Designing a minibinder against a TIGR04255 family protein

Target, a TIGR04255 family protein from Gammaproteobacteria: MVSKSYQHAPLLMTLVDVRFSAIPDFYEAGKLTKLESSFRGIGFVEKVVEKLQEINFELTPDLEGNMVQSPKPQTNQSVKQRWIFLNLEKTLSVYMAEDGLSIKSTEYTCHGDFVKLVADVISKLTEVFPSLLQGVTSRVGTRYLNLIIPMEGEEVSRYLKEEWLPNNSIPTEIDVESGVHNRLMMNYKTKYGNLRVESNKFTPEADANISIIPNELMDSPETALTIQELPWWGGQLAKNESYVVLDIDLSNPVREMFNSENVINLLNEMRKLTRPAFDMCITEEAKQDWVEL

Starting binder, 80 residues: MSIEEVVKELIEEIDELLEELGEKSGKKKKGKIDKEELLKALEEFFREKSRNSYLKIRFEYDEDDDRIYIKVIIREIIDD

This is the structural model for those sequences.
């Protein structure tokens, strides 16, 4: 798993998420500064701290059957933080919480390089928080977002197999005022958890903004990663052309002691499923155009 | 804007949405709530609010209880 799969993959963003036992000394004075200093040693030169508050709304019917807020929502009194570290180019970010680590990349090259980054981040993390090595990993997740915009004169069907293309055709009797969005979503229960393969096909109105990042992955302007332009991205989507966001997500619940070797082994095993999941969706033309290695 | 002000605005806006949907029925008919219309309205409302990158929202609908659970996480960047 050290070689690059495609020279010109349509990969927009890669995410790894690791959940673990809450770090007991996460908020101990000096720890954030020490971690910041350590992460600068591996290229994460910017730090952003977020305060997180949770609100739970419950809507229930009243005696007349009208929906009301019940009880009225209140802010969560416990204040949690998320620490976010970014490289200079804003193509890599590390999200730290007391009970988890997420790594996002918009500069993915291959699995081997990405796993090395994960190992380097975990190494720095455990130097600052050795108590984590006595904790338990509860989840390892990987997610791959692919953006498929056809070249002028081509359609998404050049790149994706028919069975993975949502049908955006609408009879003319249905007078649609705006663009069309449909999706196909498949869930596979695997040895390494739930594998979700989701194809979102968009046929926007001319000049409409392209919606590419799922809401749950949206970041603030201060922490958002730079999306690298693909050869097709820098051009314009032709009128009435469709594009696809192909989202491959593998969520692996586990229960094992936390350490770098265990996480890396899981990521390597999980890649054995996510690579074929991508390959099953794409055409032979896509493999040629994206230069399968 | 402070987190408390954001929360207050969200509570008020949700109440206004619920009231508006009740008024749109136009008929004083006792019976079931139009769950499909309500869920669509909530999804649109929170989709617009989610364009503000400081909000992360999750929905869950319980068909047995006619309850809608909405989790909103508000993120605030704090000074060092």
């Amino acid at each position: 798993m050290v070689s690059k799969s495609y020279q010109h993959a349509p990969l927009l963003m890669t995410l790894v998420d690791v959940r673990f036992s809450a770090i007991p000394d996460f908020y101990e004075a000096g720890k954030l500064t020490k971690l910041e200093s350590s992460f600068r040693g591996i290229g994460f030169v910017e730090k952003v701290v977020e305060k997180l508050q949770e609100i739970n709304f419950e809507l229930t019917p009243d005696l007349e059957g009208n929906m009301v807020q019940s009880p009225k929502p209140q802010t969560n009194q416990s204040v949690k933080q998320r620490w976010i570290f970014l490289n200079l180019e804003k193509t890599l970010s590390v999200y730290m919480a007391e009970d988890g680590l997420s790594i996002k990349s918009t500069e993915y090259t291959c699995h081997g390089d990405f796993v090395k980054l994960v190992a380097d981040v975990i190494s720095k993390l455990t130097e600052v928080f050795p108590s984590l090595l006595q904790g338990v990993t509860s989840r390892v997740g990987t997610r791959y977002l692919n953006l498929i915009i056809p070249m002028e004169g081509e359609e998404v069907s050049r790149y994706l197999k028919e069975e993975w293309l949502p049908n955006n055709s609408i009879p003319t009797e249905i007078d649609v005022e705006s663009g069309v969005h449909n999706r196909l979503m498949m869930n596979y229960k695997t040895k390494y958890g739930n594998l979700r393969v989701e194809s979102n096909k968009f046929t926007p109105e001319a000049d409409a903004n392209i919606s590419i990042i799922p809401n749950e992955l949206m970041d603030s302007p201060e922490t958002a990663l730079t999306i690298q332009e693909l050869p097709w991205w820098g051009g314009q989507l032709a009128k009435n052309e469709s594009y696809v966001v192909l989202d491959i997500d593998l969520s692996n619940p586990v229960r094992e002691m936390f350490n770098s070797e265990n996480v890396i082994n899981l990521l390597n095993e999980m890649r054995k499923l996510t690579r074929p999941a991508f390959d099953m969706c794409i055409t032979e033309e896509a493999k040629q155009d994206w230069v399968e290695l | 804007m402070s987190i408390e002000e954001v929360v207050k605005e969200l509570i008020e806006e949700i109440d206004e949405l619920l009231e508006e949907l009740g008024e749109k029925s136009g008929k004083k008919k006792k019976g079931k709530i139009d769950k499909e219309e309500l869920l669509k309205a909530l999804e649109e409302f929170f989709r617009e609010k989610s364009r503000n990158s400081y909000l992360k929202i999750r929905f869950e609908y319980d068909e047995d209880d006619d309850r809608i659970y909405i989790k909103v996480i508000i993120r605030e960047i704090i000074d060092d």

The site was an extended target strand, V49 to L59, whose backbone paired with the binder's second strand. The binder's helices covered the target's hydrophobic I55, F57, L59 and M67, and a binder loop lay against target S220.

All structures and binding outcomes here came from computation, not measurement. Each trial made several substitutions in the current lead, the best binder so far, so their individual effects could only be inferred.

Trial 1 combined L18→G, R47→P and I73→Q, and computed binding went down. Glycine gave up the leucine's packing against target L59, M67 and V68, and the binder shifted position. The other two residues had only grazed the target. Glycine and proline both tend to destabilize helices, which may have compounded the loss.

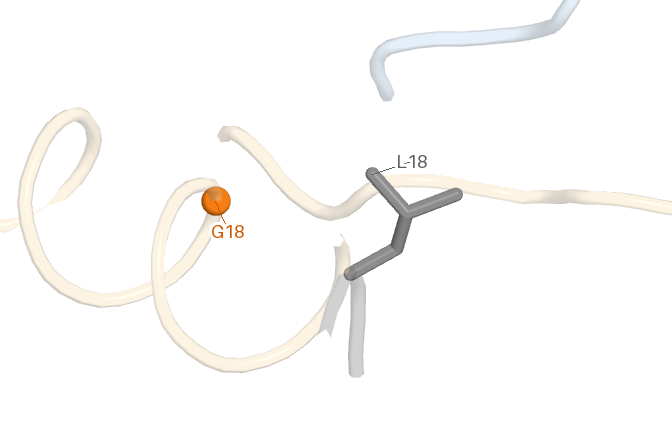
L18→G with the old binder laid onto the new pose; close-ups show old side chains in gray, new ones in orange and any target residues in blue. Throughout, dashed lines are the polar contacts of just the one model drawn; only those that persist from model to model count as bonds in the text.

In trial 2, I11→Y, S50→Q, R75→Y and I78→F were predicted to be harmful. The new rings at 11 and 78 reached more of the target, including F57 and E50 respectively, but salt bridges to target E54 and K47 disappeared elsewhere. The wider packing apparently did not compensate.

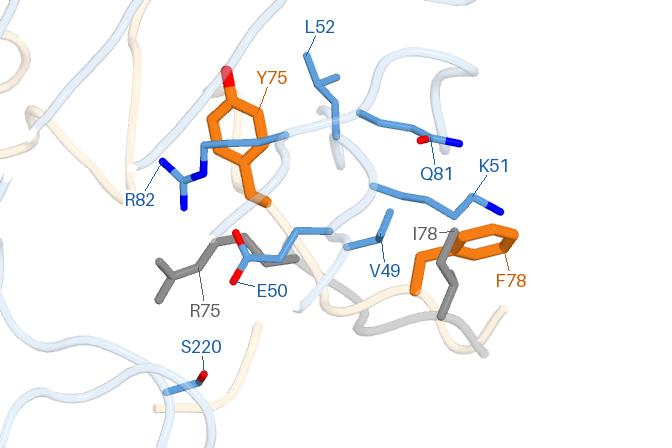
R75→Y and I78→F near target V49, E50, K51, L52 and R82.

With G31→K, I70→Y and I74→N in trial 3, the modelled interface deteriorated. Both strand positions kept their backbone pairing, but N74 lost the packing on target I55. Y70 settled against target F57 while binder I14 lost touch with it, suggesting that the bulky ring crowded the helix.

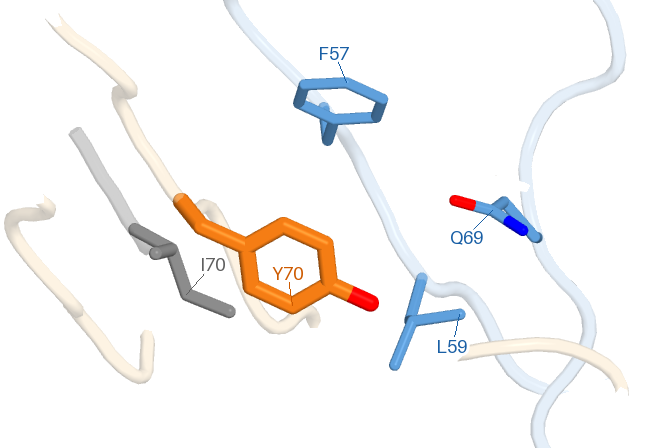
I70→Y beside target F57, L59 and Q69.

Trial 4 introduced I57→V, I74→A, I78→L and D80→N, and computed binding went up. L78 kept its contact with target K51 and added packing on target V49, a plausible hydrophobic gain. A74 no longer reached target I55, and N80 gave up the salt bridge to target K47, so neither contact seemed essential. Binder position 57 had no stable contact before or after. This design replaced the start as the current lead.

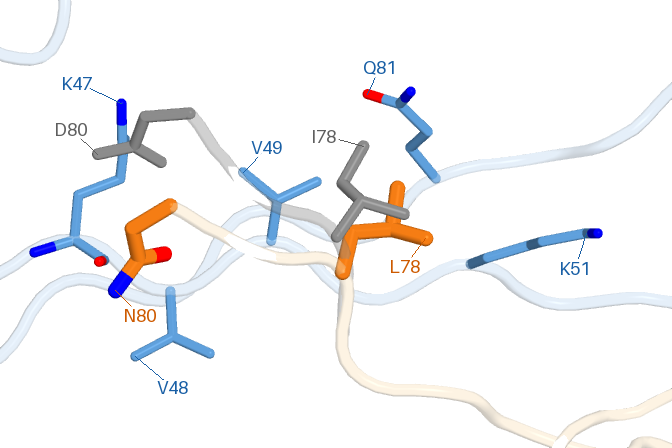
I78→L and D80→N with target K47, V48, V49 and K51.

Trial 5, with I3→H, V7→F, D66→T and I70→L, was predicted to be harmful. H3 gained a hydrogen bond to target Q53, and F7 spread onto target Q53 and T75. L70, however, lost the isoleucine's contact with target L59, so side-chain shape may have mattered even between isomers.

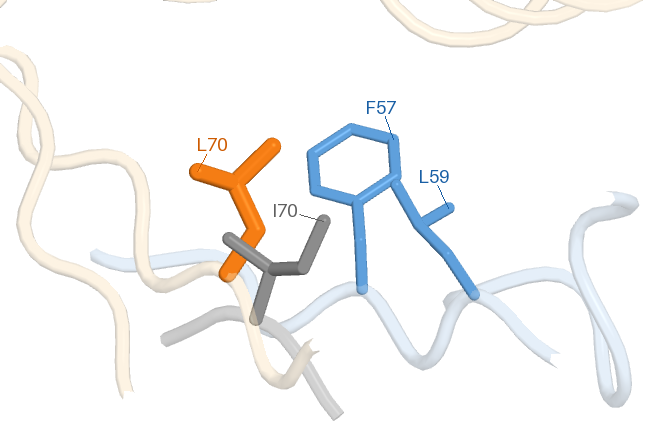
I70→L next to target F57 and L59.

After I14→V, L38→Q and I77→V in trial 6, the modelled interface improved. Q38 still lay against target M67, as leucine had, and its amide added hydrogen bonds to the backbone of target G65 and M67. Satisfying that exposed backbone may have supplied the gain. V14 kept target F57 but let go of Q69, while V77 also reached target E222. All three substitutions were carried forward.

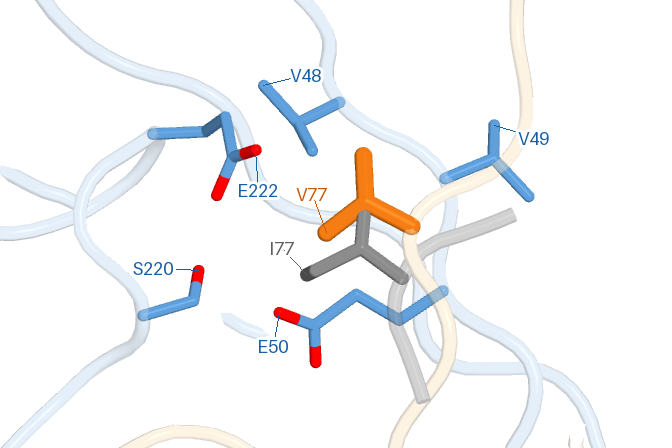
I77→V among target V48, E50 and E222.

Trial 7 made V7→R, L18→P and R67→N, and computed binding fell. Where leucine had covered target L59, M67 and Q69, proline only brushed M67 and probably strained the helix. N67 replaced a salt bridge to target E58 with a hydrogen bond, and R7 lost contact with target Q53.

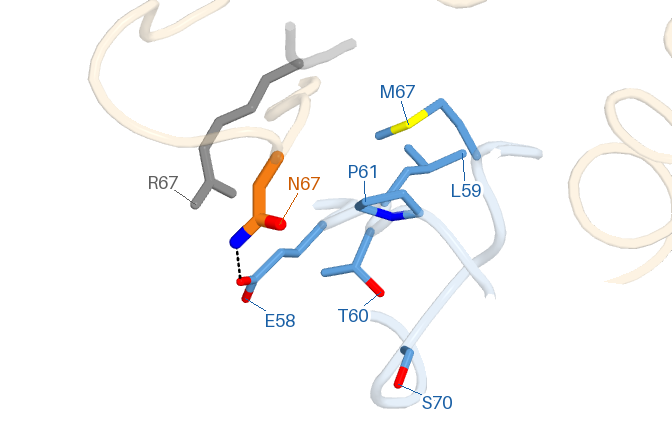
R67→N near target E58, T60 and S70.

In trial 8, I3→V, I68→K, I70→M and E76→M were predicted to be very harmful. The binder could not be placed reliably, so its new contacts were unknown. I68 had rested on target M67, and a lysine charge probably suited that hydrophobic spot poorly.

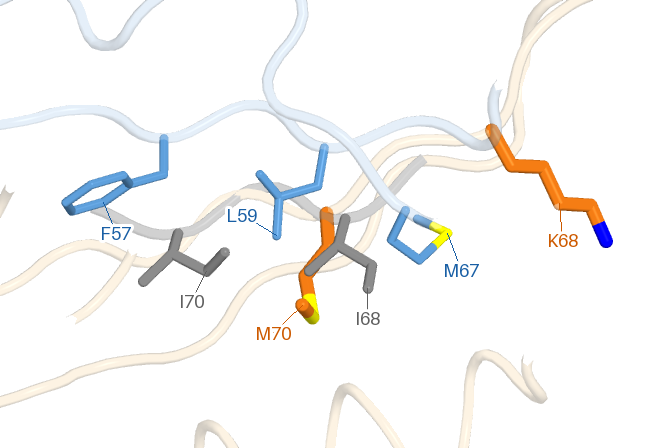
I70→M and I68→K laid onto the earlier design's pose, with target F57, L59 and M67.

Trial 9 brought S53→R, K71→E, E76→V and L78→M, and computed binding hardly moved. V76 lost the salt bridge to target K51 but preserved the backbone pairing, while M78 covered target V49 and K51 as leucine had. Even placing E71 near the like-charged target E54 was tolerated. The current lead stayed unchanged.

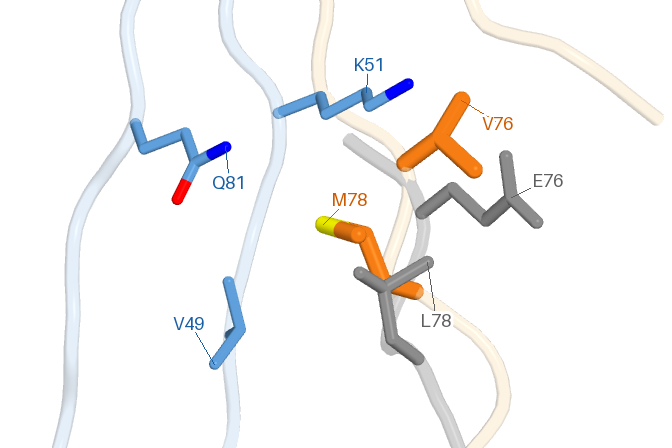
L78→M and E76→V beside target V49, K51 and Q81.

With L10→V, L42→E, E76→Y and L78→V in trial 10, the modelled interface deteriorated sharply. No dependable bound arrangement emerged. L10 had touched target F57, and L42 had covered target L59 and M67, so shortening one and charging the other may have disrupted the hydrophobic patch.

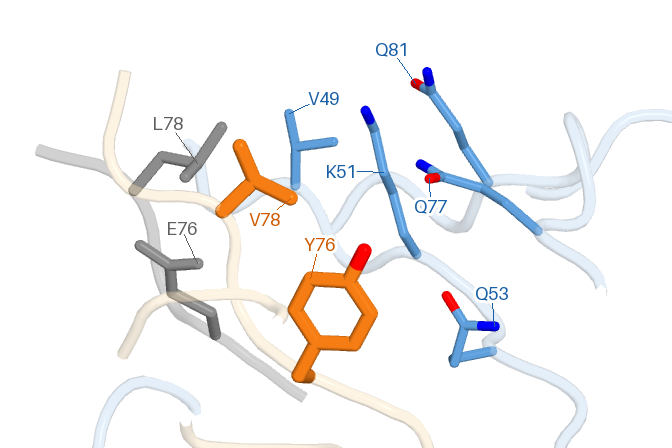
E76→Y and L78→V with target V49, K51 and Q53.

Trial 11 combined I11→F, S53→P, E76→D and V77→A, and computed binding dropped steeply. The complex was too uncertain to reveal a cause. I11 had sat against target F57 and P73, where a ring might crowd, and alanine offered less surface where V77 had met target V48, E50 and E222.

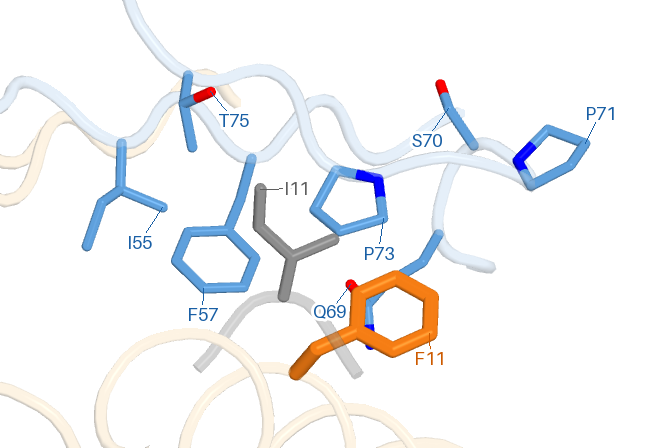
I11→F near target I55, F57, Q69 and P73.

In trial 12, I3→L, V6→R, S53→P and I68→V were predicted to be helpful. L3 extended its packing to target V79. P53 rested on target P221, which serine had only skimmed, and nearby binder Y54 and K56 gained contacts with target E222 and M218, perhaps because the loop stiffened. The same proline had appeared in trial 11, so it was no guarantee of success. R6 made no lasting contact, and V68 lost target M67 but kept its backbone pairing. This became the current lead.

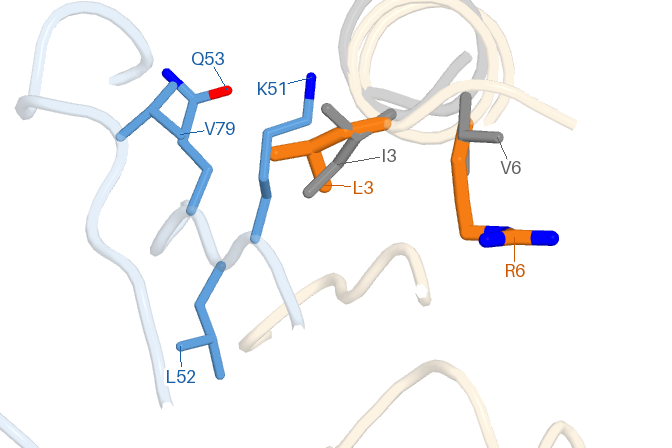
I3→L and V6→R with target K51, L52, Q53 and V79.

Trial 13 made I11→L, V14→T, G22→D and S25→Q, and the modelled interface deteriorated. L11 still reached target F57, but T14 scarcely did. Q25 lost the hydrogen bond to target N66. D22 formed one instead, but brought its negative charge near target E64, a possible source of repulsion.

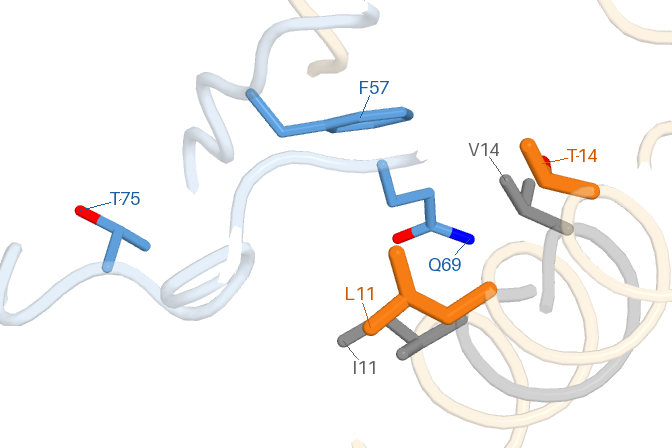
I11→L and V14→T beside target F57, Q69 and T75.

V14→T, G22→R and R75→Q, in trial 14, were predicted to be harmless but brought no gain and were not kept. Here T14 held on to target F57, so threonine alone seemed unlikely to explain trial 13. R22 formed a salt bridge with target D62. Q75 traded its salt bridge to target E50 for a hydrogen bond while removing a positive charge near target R82.

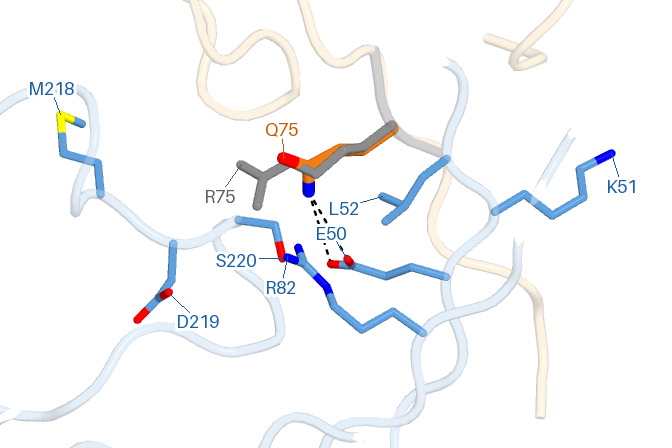
R75→Q among target E50, L52 and R82.

Trial 15 introduced L3→Y, L42→M, I73→R and E76→G, and computed binding went far down. There was no trustworthy placement from which to read contacts. E76 had paired with target K51 through both backbone and side chain, and flexible glycine may have loosened the strand. Tyrosine may also have fitted poorly where L3 had met target K51 to Q53.

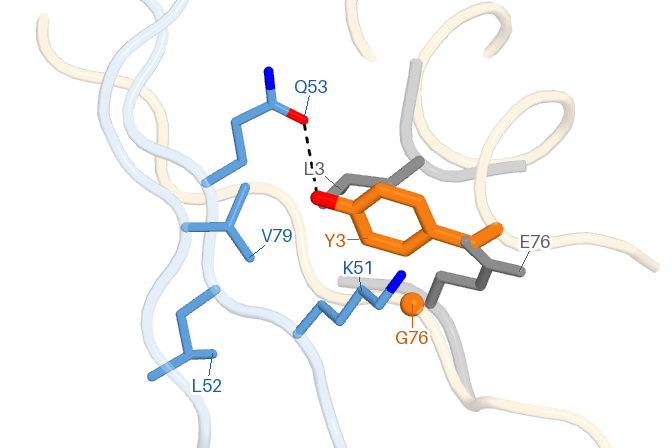
L3→Y and E76→G near target K51, L52, Q53 and V79.

In trial 16, S50→H, K71→T and A74→T were predicted to be strongly harmful. H50 lost the serine's hydrogen bond to target N215, but T71 gained one to target N56, and T74 stayed paired with target Q53. These modest changes did not explain so large a decline.

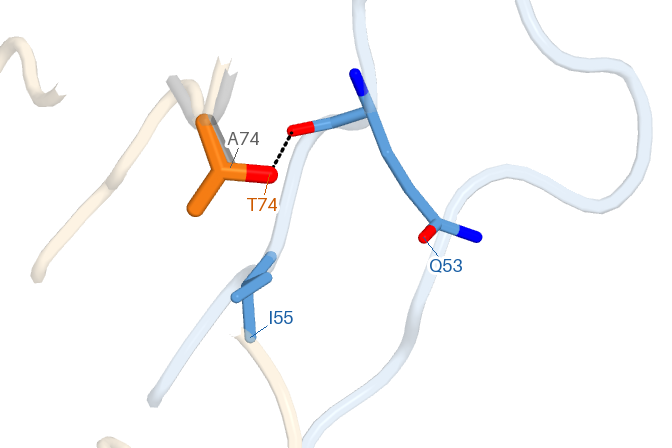
A74→T beside target Q53 and I55.

With K56→R, R75→A and N80→S in trial 17, computed binding stayed about level. R56 lost the lysine's hydrogen bonds to the backbone of target N215, E216 and M218, and A75 lost the salt bridge to target E50. Relief of repulsion near target R82 and a new bond from S80 to the backbone of target K47 may have compensated. The current lead was retained.

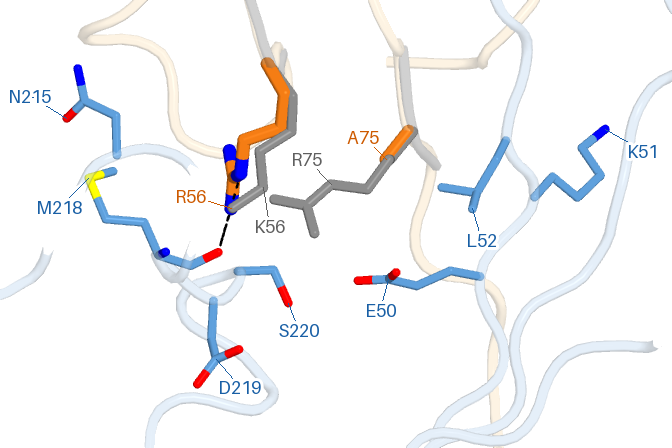
K56→R and R75→A with target E50, L52, N215 and M218.

The best design was the one from trial 12, carrying the substitutions of trials 4, 6 and 12. Its computed binding was far better than the start's, and its interface was predicted with confidence.

Final binder: MSLEERVKELIEEVDELLEELGEKSGKKKKGKIDKEEQLKALEEFFREKSRNPYLKVRFEYDEDDDRVYIKVIAREVLDN

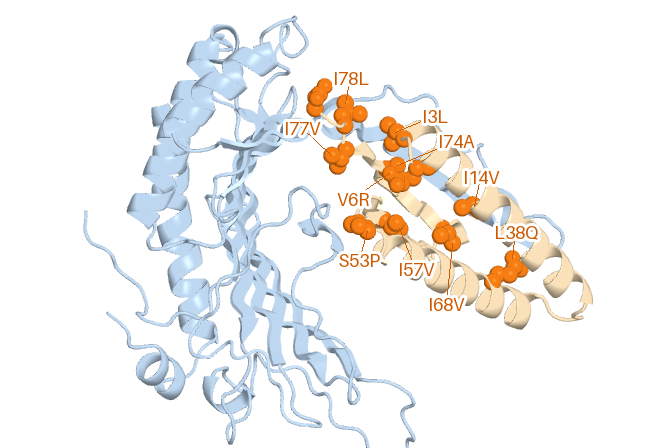
The final complex, with the target pale blue, the binder pale orange and side chains that differ from the start as orange spheres.

The predictions favored a binder whose positions 68, 70, 72, 74, 76 and 78 paired backbone to backbone with the target strand from L59 back to V49. Over that pairing they favored mostly aliphatic packing: binder V7, L10, I11, V14, L18, L42, I70 and V72 covered target I55, F57, L59 and M67, while leucines at binder 3 and 78 lay against target K51. Alanine sufficed at binder 74.

Around the rim, the favored design offered Q38 to the backbone of target G65 and M67, R67 to acidic target E58, and P53 to target P221. Binder positions 56, 75 and 80 accepted some changes with little predicted effect.

The changes to avoid, always seen alongside other substitutions, were glycine or proline at binder 18, charges at 42 or 68, and replacement of the isoleucines at 11 and 70. At binder 76, the salt bridge to target K51 appeared dispensable, yet only strand-favoring valine replaced glutamate without a steep fall in computed binding.